# Tuning a minibinder against a kinase inhibitor protein

The target is a kinase inhibitor protein, or possibly one domain of it: MKKVIVLAAVIFVAANYISAKETGGGDMEITSPTFKHNEYIPAKYTCEGQDINPELVITGVPEGSKSLALIMDDPDAPIGVWVHWVVFDIPIVSRIAENSVPGKLGITNSGKKDYHGPCPPSGVHHYFFKIYALDAQLNLKEGITKGQLEKAMQGHIVAQAELLGLYKRK

The starting design is a 66-residue minibinder: GLKELMAYMEQAPDLMNYGYNYFVEDPELAEKEDLEEFMRMMKKLLKIIEEKYKEVEEEIKTGKLN

Structure prediction before any mutation:
Amino acid sequence: MKKVIVLAAVIFVAANYISAKETGGGDMEITSPTFKHNEYIPAKYTCEGQDINPELVITGVPEGSKSLALIMDDPDAPIGVWVHWVVFDIPIVSRIAENSVPGKLGITNSGKKDYHGPCPPSGVHHYFFKIYALDAQLNLKEGITKGQLEKAMQGHIVAQAELLGLYKRK
Amino acid sequence: GLKELMAYMEQAPDLMNYGYNYFVEDPELAEKEDLEEFMRMMKKLLKIIEEKYKEVEEEIKTGKLN
Repeated sequence: MKKVIVLAAVIFVAANYISAKETGGGDMEITSPTFKHNEYIPAKYTCEGQDINPELVITGVPEGSKSLALIMDDPDAPIGVWVHWVVFDIPIVSRIAENSVPGKLGITNSGKKDYHGPCPPSGVHHYFFKIYALDAQLNLKEGITKGQLEKAMQGHIVAQAELLGLYKRK
Repeated sequence: GLKELMAYMEQAPDLMNYGYNYFVEDPELAEKEDLEEFMRMMKKLLKIIEEKYKEVEEEIKTGKLN
């Protein structure tokens, strides 16, 4: 009985390890050539500059992925999480160009669908560029919220990663 | 200070624009959960603006405007 229990535990641990590795979630990365993770976003990409999206580089997207989705938000906003950019049905690409529309656009908390750059009312805020690899195209209407996109992604996410930028207004 | 008060006041038009464009202009997308969150965000913003306004009033009274 002890040998059977130990063997079952080893099989269970190995199965969980293989399953986690098979998803590939830990290998996907999102970076920018214009700022490093946990560093300041250049003013160019903020309300104090041109208010355009930075270039983003995506690596480690799992084979078999069908689309990407991107959500940029600020959880430090005192009135609630402020949504800055919602993009879905992005083709599988390794690069999102500066000042571009890489997919279909959802609505931001500014009331527009365009990238809305960092514009914190006070202090240093954390801005998360969250990228998701999906096993499907969502084919949703433009103008959806972050919450609607997150609901639609449930059960379709095969990997995700995030890039953290900081900003404080002058 | 006054700079901070003005920065929070700048968020009001953006949030109102969100409310208009999501609930008025495209009502078929509107969901009850999103409306409730919008109302919470507006309520918090108004409270913060009121708090910052009172801080500026006190700074004026004491000559310590920041």

The site is mostly loops. The binder's first helix runs past the target's Pro121, Trp82 and Ile107, its connecting loop meets Lys141, Gln148 and Lys151, and its second helix reaches Pro78 and Ile79. Throughout, residues numbered above 66 belong to the target and the rest to the binder.

All structures and effects on binding are computed estimates, not measurements. Each candidate is built on and compared with the working design, the best so far.

## 1. Positions 18, 31 and 41

Problem: Tyr18 rests against Ile107, Asn109 and Gly111, Glu31 engages Gln148 and Lys151, and Met41 touches Ile79 and Trp82. How do Tyr18 to Arg, Glu31 to Pro and Met41 to Val alter the interaction?

Solution: The predicted interaction is greatly diminished, and the starting design stays. No reliable binding arrangement emerges, so contacts cannot explain the loss.

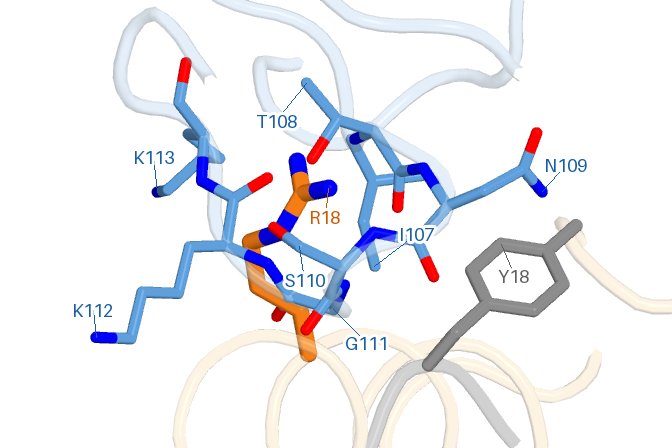
Tyr18 to Arg, overlaid on the earlier pose, with the old side chain gray, the new one orange and target residues including Ile107 and Asn109 blue. Here and below, any dashes link polar atoms that lie close in one sampled model; the text goes by what most predictions agree on, which may be fewer bonds.

## 2. Positions 22 and 44

Problem: Tyr22 touches Ile107 and Thr145 and hydrogen-bonds to Gln148, while Lys44 leans on Ile79. What do Tyr22 to Gln and Lys44 to Tyr do to affinity?

Solution: Predicted affinity holds steady, and neither is kept. Both replacements preserve the packing, and the lost bond to Gln148 appears dispensable.

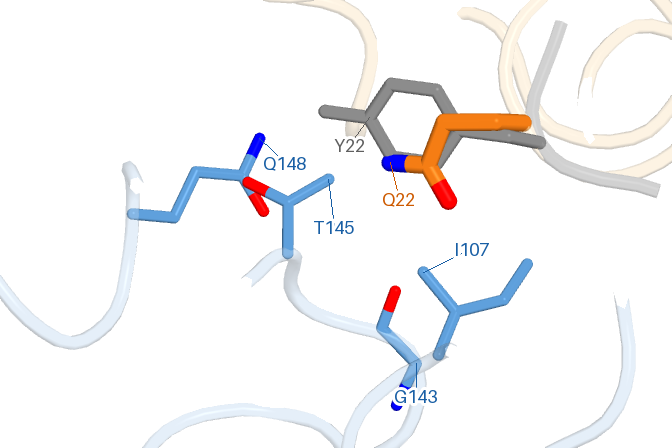
Tyr22 to Gln beside the target's Ile107, Thr145 and Gln148.

## 3. Positions 28 and 48

Problem: Glu28 forms a salt bridge with Lys141, and Ile48 touches Pro78. Do Glu28 to Phe and Ile48 to Phe compromise binding?

Solution: Yes, modelled binding suffers, and both are dropped. Phe48 reaches Pro78 and Ile79, but that may not repay the lost salt bridge.

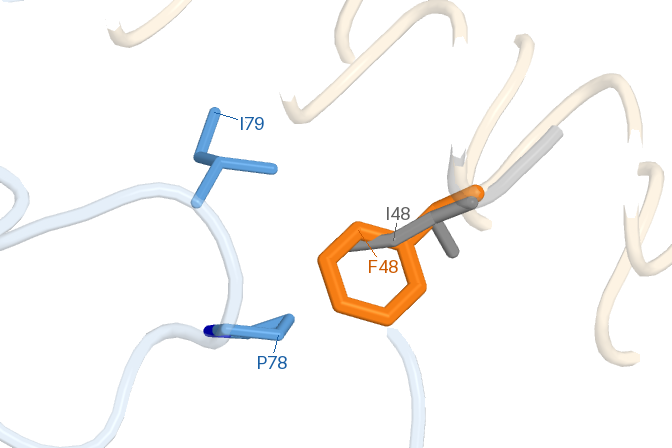
Ile48 to Phe beside the target's Pro78 and Ile79.

## 4. Positions 10 and 31

Problem: Glu10 pairs with Arg169, and Glu31 with Lys151 and Gln148. Do Glu10 to Asn and Glu31 to Asn make a stronger binder?

Solution: No, it is predicted to bind about as well, so the working design stands. Asn10 has no stable partner and Asn31 only grazes Gln148, suggesting that neither salt bridge is essential.

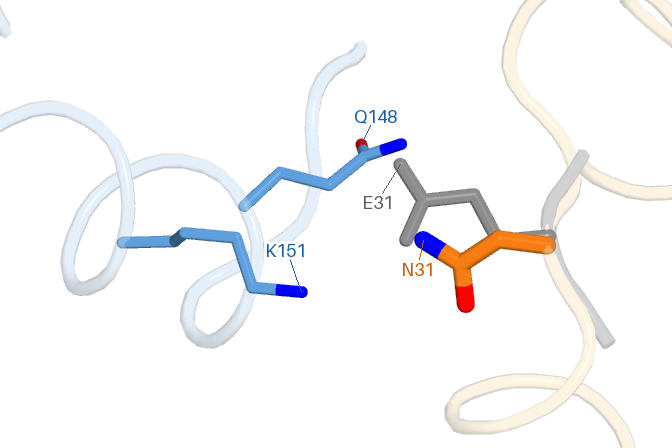
Glu31 to Asn beside the target's Gln148 and Lys151.

## 5. Positions 15 and 28

Problem: Leu15 sits against Trp82, and Glu28 pairs with Lys141. How does binding shift, if at all, with Leu15 to Gln and Glu28 to Asp?

Solution: Computed binding shifts downward, and both are discarded. Gln15 merely brushes Ile79, Trp82 and Asn109, while the shorter Asp28 loses Lys141. A polar amide probably covers the tryptophan ring poorly, though either mutation could be responsible.

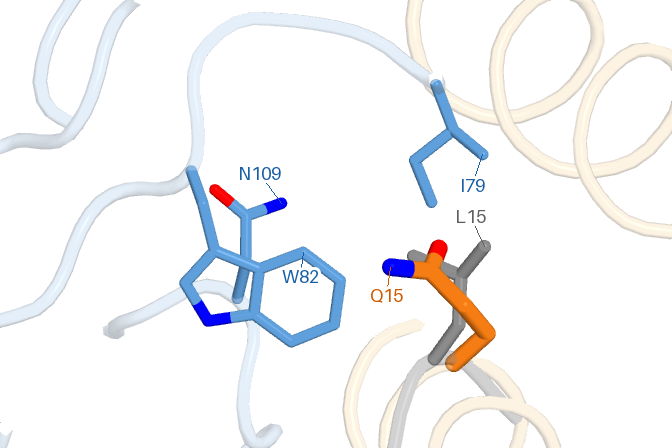
Leu15 to Gln near the target's Ile79, Trp82 and Asn109.

## 6. Positions 14 and 41

Problem: Asp14 touches Trp82 and Ser110, and Met41 touches Ile79 and Trp82. How do Asp14 to Trp and Met41 to Lys alter the interaction?

Solution: The predicted interaction is enhanced, and this becomes the working design. Trp14 keeps the old contacts and extends to His116 and Cys119. Lys41 lies along Ile79 and Gly80, hydrogen-bonding to Asn109 and the Val81 backbone. The broad ring may bury more surface while the amine satisfies polar groups, but their contributions cannot be separated.

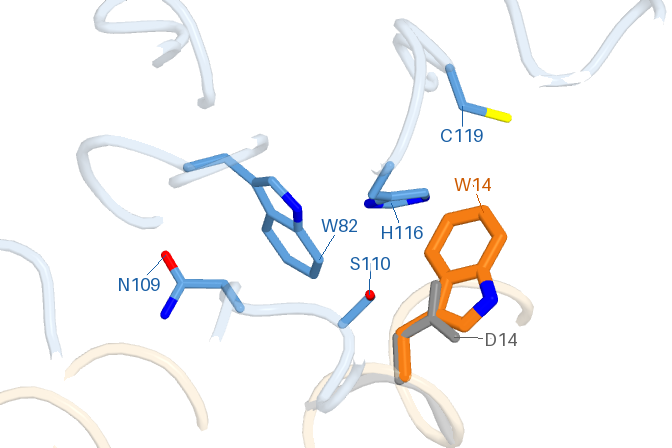
Asp14 to Trp among the target's Trp82, Ser110, His116 and Cys119.

## 7. Positions 31 and 48

Problem: Glu31 engages Gln148 and Lys151, and Ile48 rests on Pro78. What do Glu31 to Lys and Ile48 to Thr do to affinity?

Solution: They lower predicted affinity and are left behind. Lys31 still touches Gln148, but Lys151 loses its bridges to both position 31 and Glu33. Thr48 only skims Ile79. Charge repulsion and lost hydrophobic packing are both plausible causes.

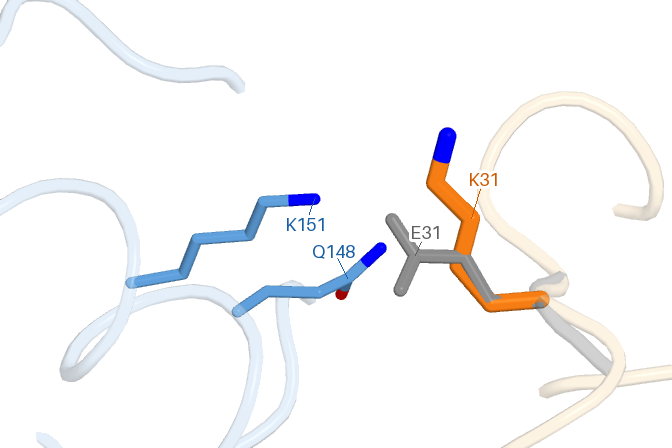
Glu31 to Lys beside the target's Gln148 and Lys151.

## 8. Positions 8 and 44

Problem: Tyr8 lies against Pro78 and Pro121, and Lys44 against Ile79. Do Tyr8 to Arg and Lys44 to Leu compromise binding?

Solution: Yes, computed binding weakens, so neither stays. Both keep their neighbors, but Lys41 loses its hold on Gly80 and Asn109. That may matter, as may the missing aromatic ring, since such rings stack well on prolines.

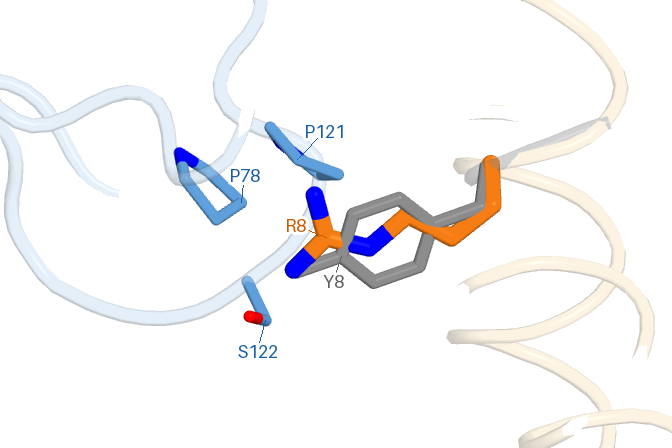
Tyr8 to Arg near the target's Pro78, Pro121 and Ser122.

## 9. Positions 14 and 45

Problem: Trp14 spans Trp82, Ser110, His116 and Cys119, and Leu45 touches Ile79. Do Trp14 to Phe and Leu45 to Arg make a stronger binder?

Solution: No, it is predicted to be far weaker and is set aside. Its placement is too uncertain to read contacts. A smaller ring, or a charge beside hydrophobic Ile79, could be the cause.

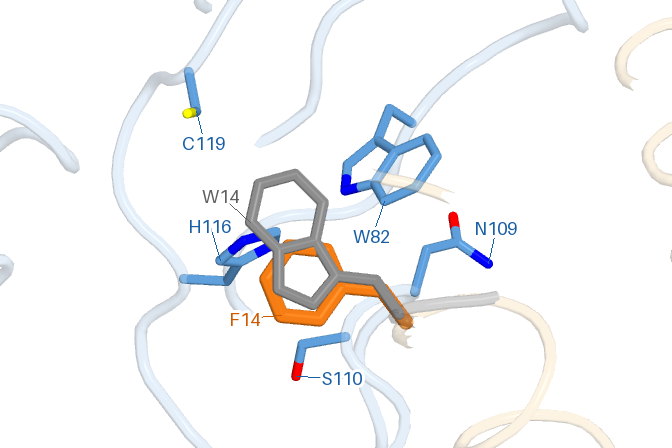
Trp14 to Phe near the target's Trp82, His116 and Cys119.

## 10. Positions 11, 18 and 22

Problem: Gln11 touches Trp82, Tyr18 meets Ile107 and Asn109, and Tyr22 contacts Ile107, Thr145 and Gln148. How does binding shift with Gln11 to Met, Tyr18 to Phe and Tyr22 to Leu?

Solution: Modelled binding shifts upward, and all three join the working design. Met11 reaches Ile79, Trp82 and Pro121, Phe18 retains both partners, and Leu22 touches only Thr145. Flexible, nonpolar methionine plausibly suits its hydrophobic neighbors, although no candidate isolates it.

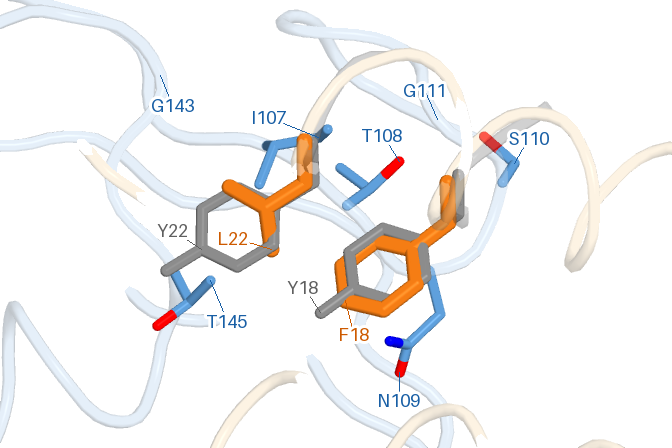
Tyr18 to Phe and Tyr22 to Leu near the target's Ile107, Asn109 and Thr145.

## 11. Positions 18 and 22

Problem: Phe18 covers Ile107 and Asn109, and Leu22 meets Thr145. How do Phe18 to Val and Leu22 to Ile alter the interaction?

Solution: The computed interaction is sharply diminished, and neither is kept. Val18 touches Asn109 and Gly111, leaving Ile107 to Ile22. Losing the ring probably hurts, and both replacements branch near the backbone, which helices tend to disfavor.

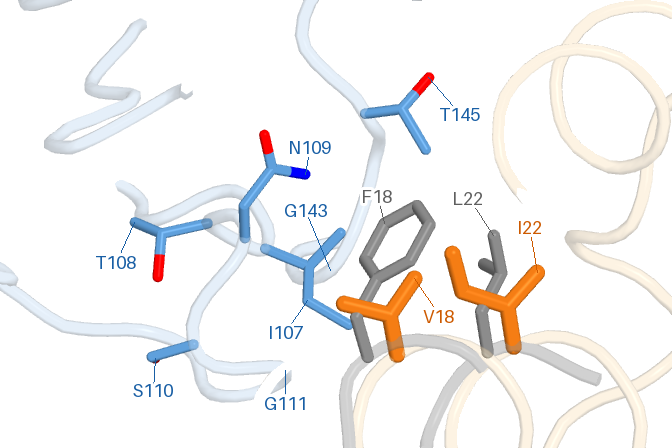
Phe18 to Val and Leu22 to Ile near the target's Ile107, Asn109 and Gly111.

## 12. Positions 7, 10 and 15

Problem: Ala7 touches Pro121, Glu10 pairs with Arg169, and Leu15 rests on Trp82. What do Ala7 to Met, Glu10 to Gly and Leu15 to Asn do to affinity?

Solution: Predicted affinity falls steeply, and all are dropped. Met7 reaches Pro121 and Arg169, Gly10 loses the salt bridge, and Asn15 stays against Trp82, while Met11 loses Pro121. Crowding, a helix loosened by glycine, or another polar residue at position 15 could each contribute.

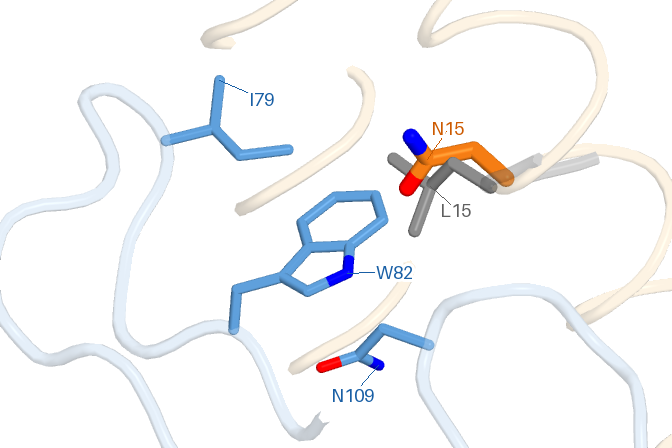
Leu15 to Asn near the target's Ile79, Trp82 and Asn109.

## 13. Positions 10 and 26

Problem: Glu10 pairs with Arg169, while Asp26 has no lasting target contact. Do Glu10 to Ile and Asp26 to Glu compromise binding?

Solution: No, predicted binding roughly matches the working design, which stays. Ile10 gives up one salt bridge as Glu26 gains another with Lys141. They may cancel, or both may matter little.

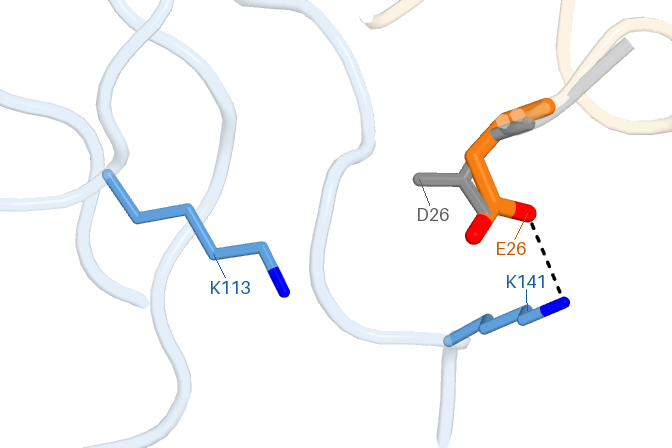
Asp26 to Glu near the target's Lys113 and Lys141.

## 14. Positions 10 and 34

Problem: Glu10 pairs with Arg169, and Asp34 hydrogen-bonds to Thr145 and Gln148. Do Glu10 to Pro and Asp34 to Asn make a stronger binder?

Solution: No, it is expected to be much weaker and is discarded, with no dependable pose to inspect. Since position 10 appears to tolerate Asn and Ile, proline disrupting the helix is a likelier cause than the lost bridge. Neutralizing Asp34 may also hurt.

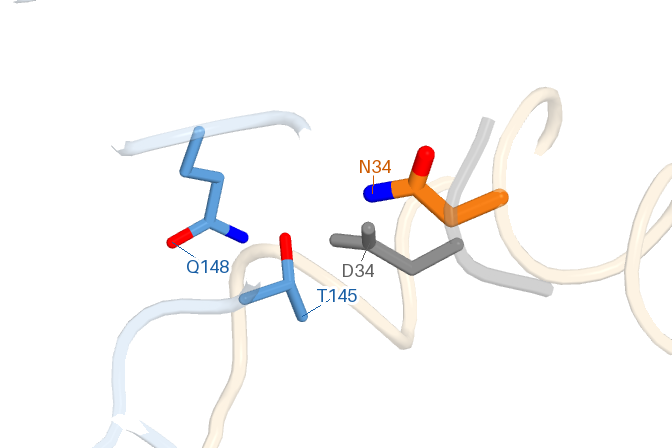
Asp34 to Asn, overlaid on the earlier pose, beside the target's Thr145 and Gln148.

## 15. Positions 18 and 28

Problem: Phe18 covers Ile107 and Asn109, and Glu28 pairs with Lys141. How does binding shift with Phe18 to Glu and Glu28 to Asn?

Solution: Modelled binding shifts far downward, so neither stays. Glu18 keeps both neighbors and even hydrogen-bonds to Asn109, while Asn28 loses Lys141. Placing a charge against Ile107 probably costs more than the new bond returns.

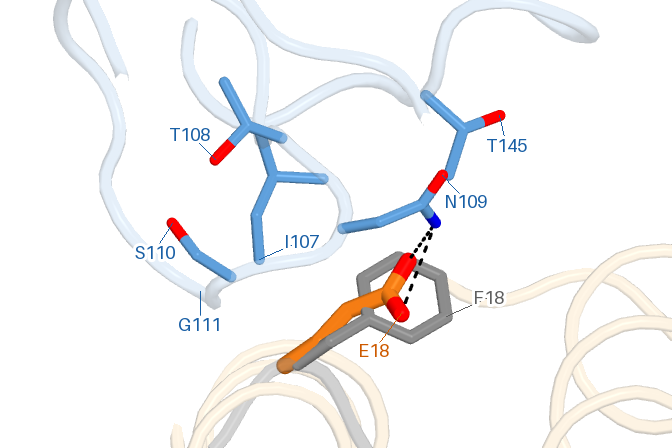
Phe18 to Glu near the target's Ile107 and Asn109.

## 16. Positions 13 and 32

Problem: Neither Pro13 nor Lys32 consistently touches the target. How do Pro13 to Gly and Lys32 to Glu alter the interaction?

Solution: The predicted interaction is enhanced, and both are kept. Neither gains a stable partner, so contacts do not explain the result. Removing a proline may relax the first helix, or the added negative charge may suit the target's lysines.

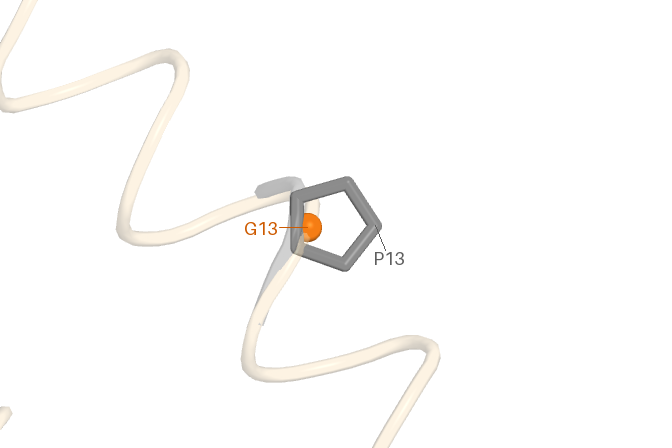
Pro13 to Gly, with no target residue close enough to show.

## The resulting design

Candidate 16 is the best overall, predicted to bind far better than the start. It carries Met11, Gly13, Trp14, Phe18, Leu22, Glu32 and Lys41.

Its sequence: GLKELMAYMEMAGWLMNFGYNLFVEDPELAEEEDLEEFMRKMKKLLKIIEEKYKEVEEEIKTGKLN

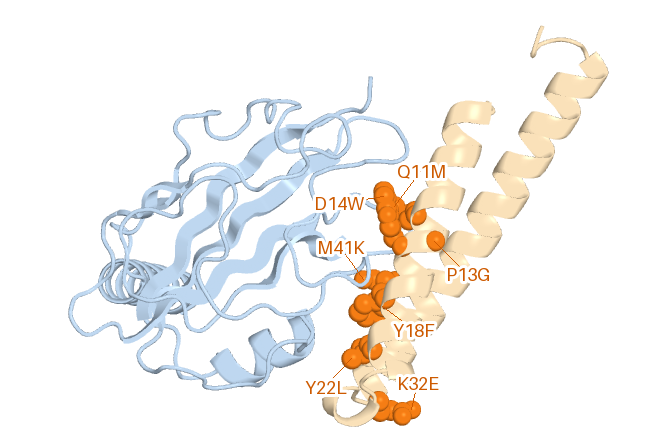
The final complex, with the target pale blue, the binder pale orange and mutated side chains as orange spheres.

## What this target wants

Because mutations come in groups, preferences at single positions are inferences. The predictions favor a hydrophobic face on the first helix: Tyr8 against Pro78 and Pro121, Met11 and Leu15 around Trp82, a broad Trp14 reaching His116 and Cys119, and an aromatic ring at position 18 over Ile107.

On the second helix, they favor Asp34 bonding to Thr145 and Gln148, Lys41 bonding to Val81 and Asn109, and nonpolar Leu45 and Ile48 over Ile79 and Pro78. Individual salt bridges seem more negotiable, although every candidate replacing Glu28 fares worse.

The predictions argue against polar residues at position 15, small or charged ones at 18, positive charge at 31 or 45, and proline within the first helix.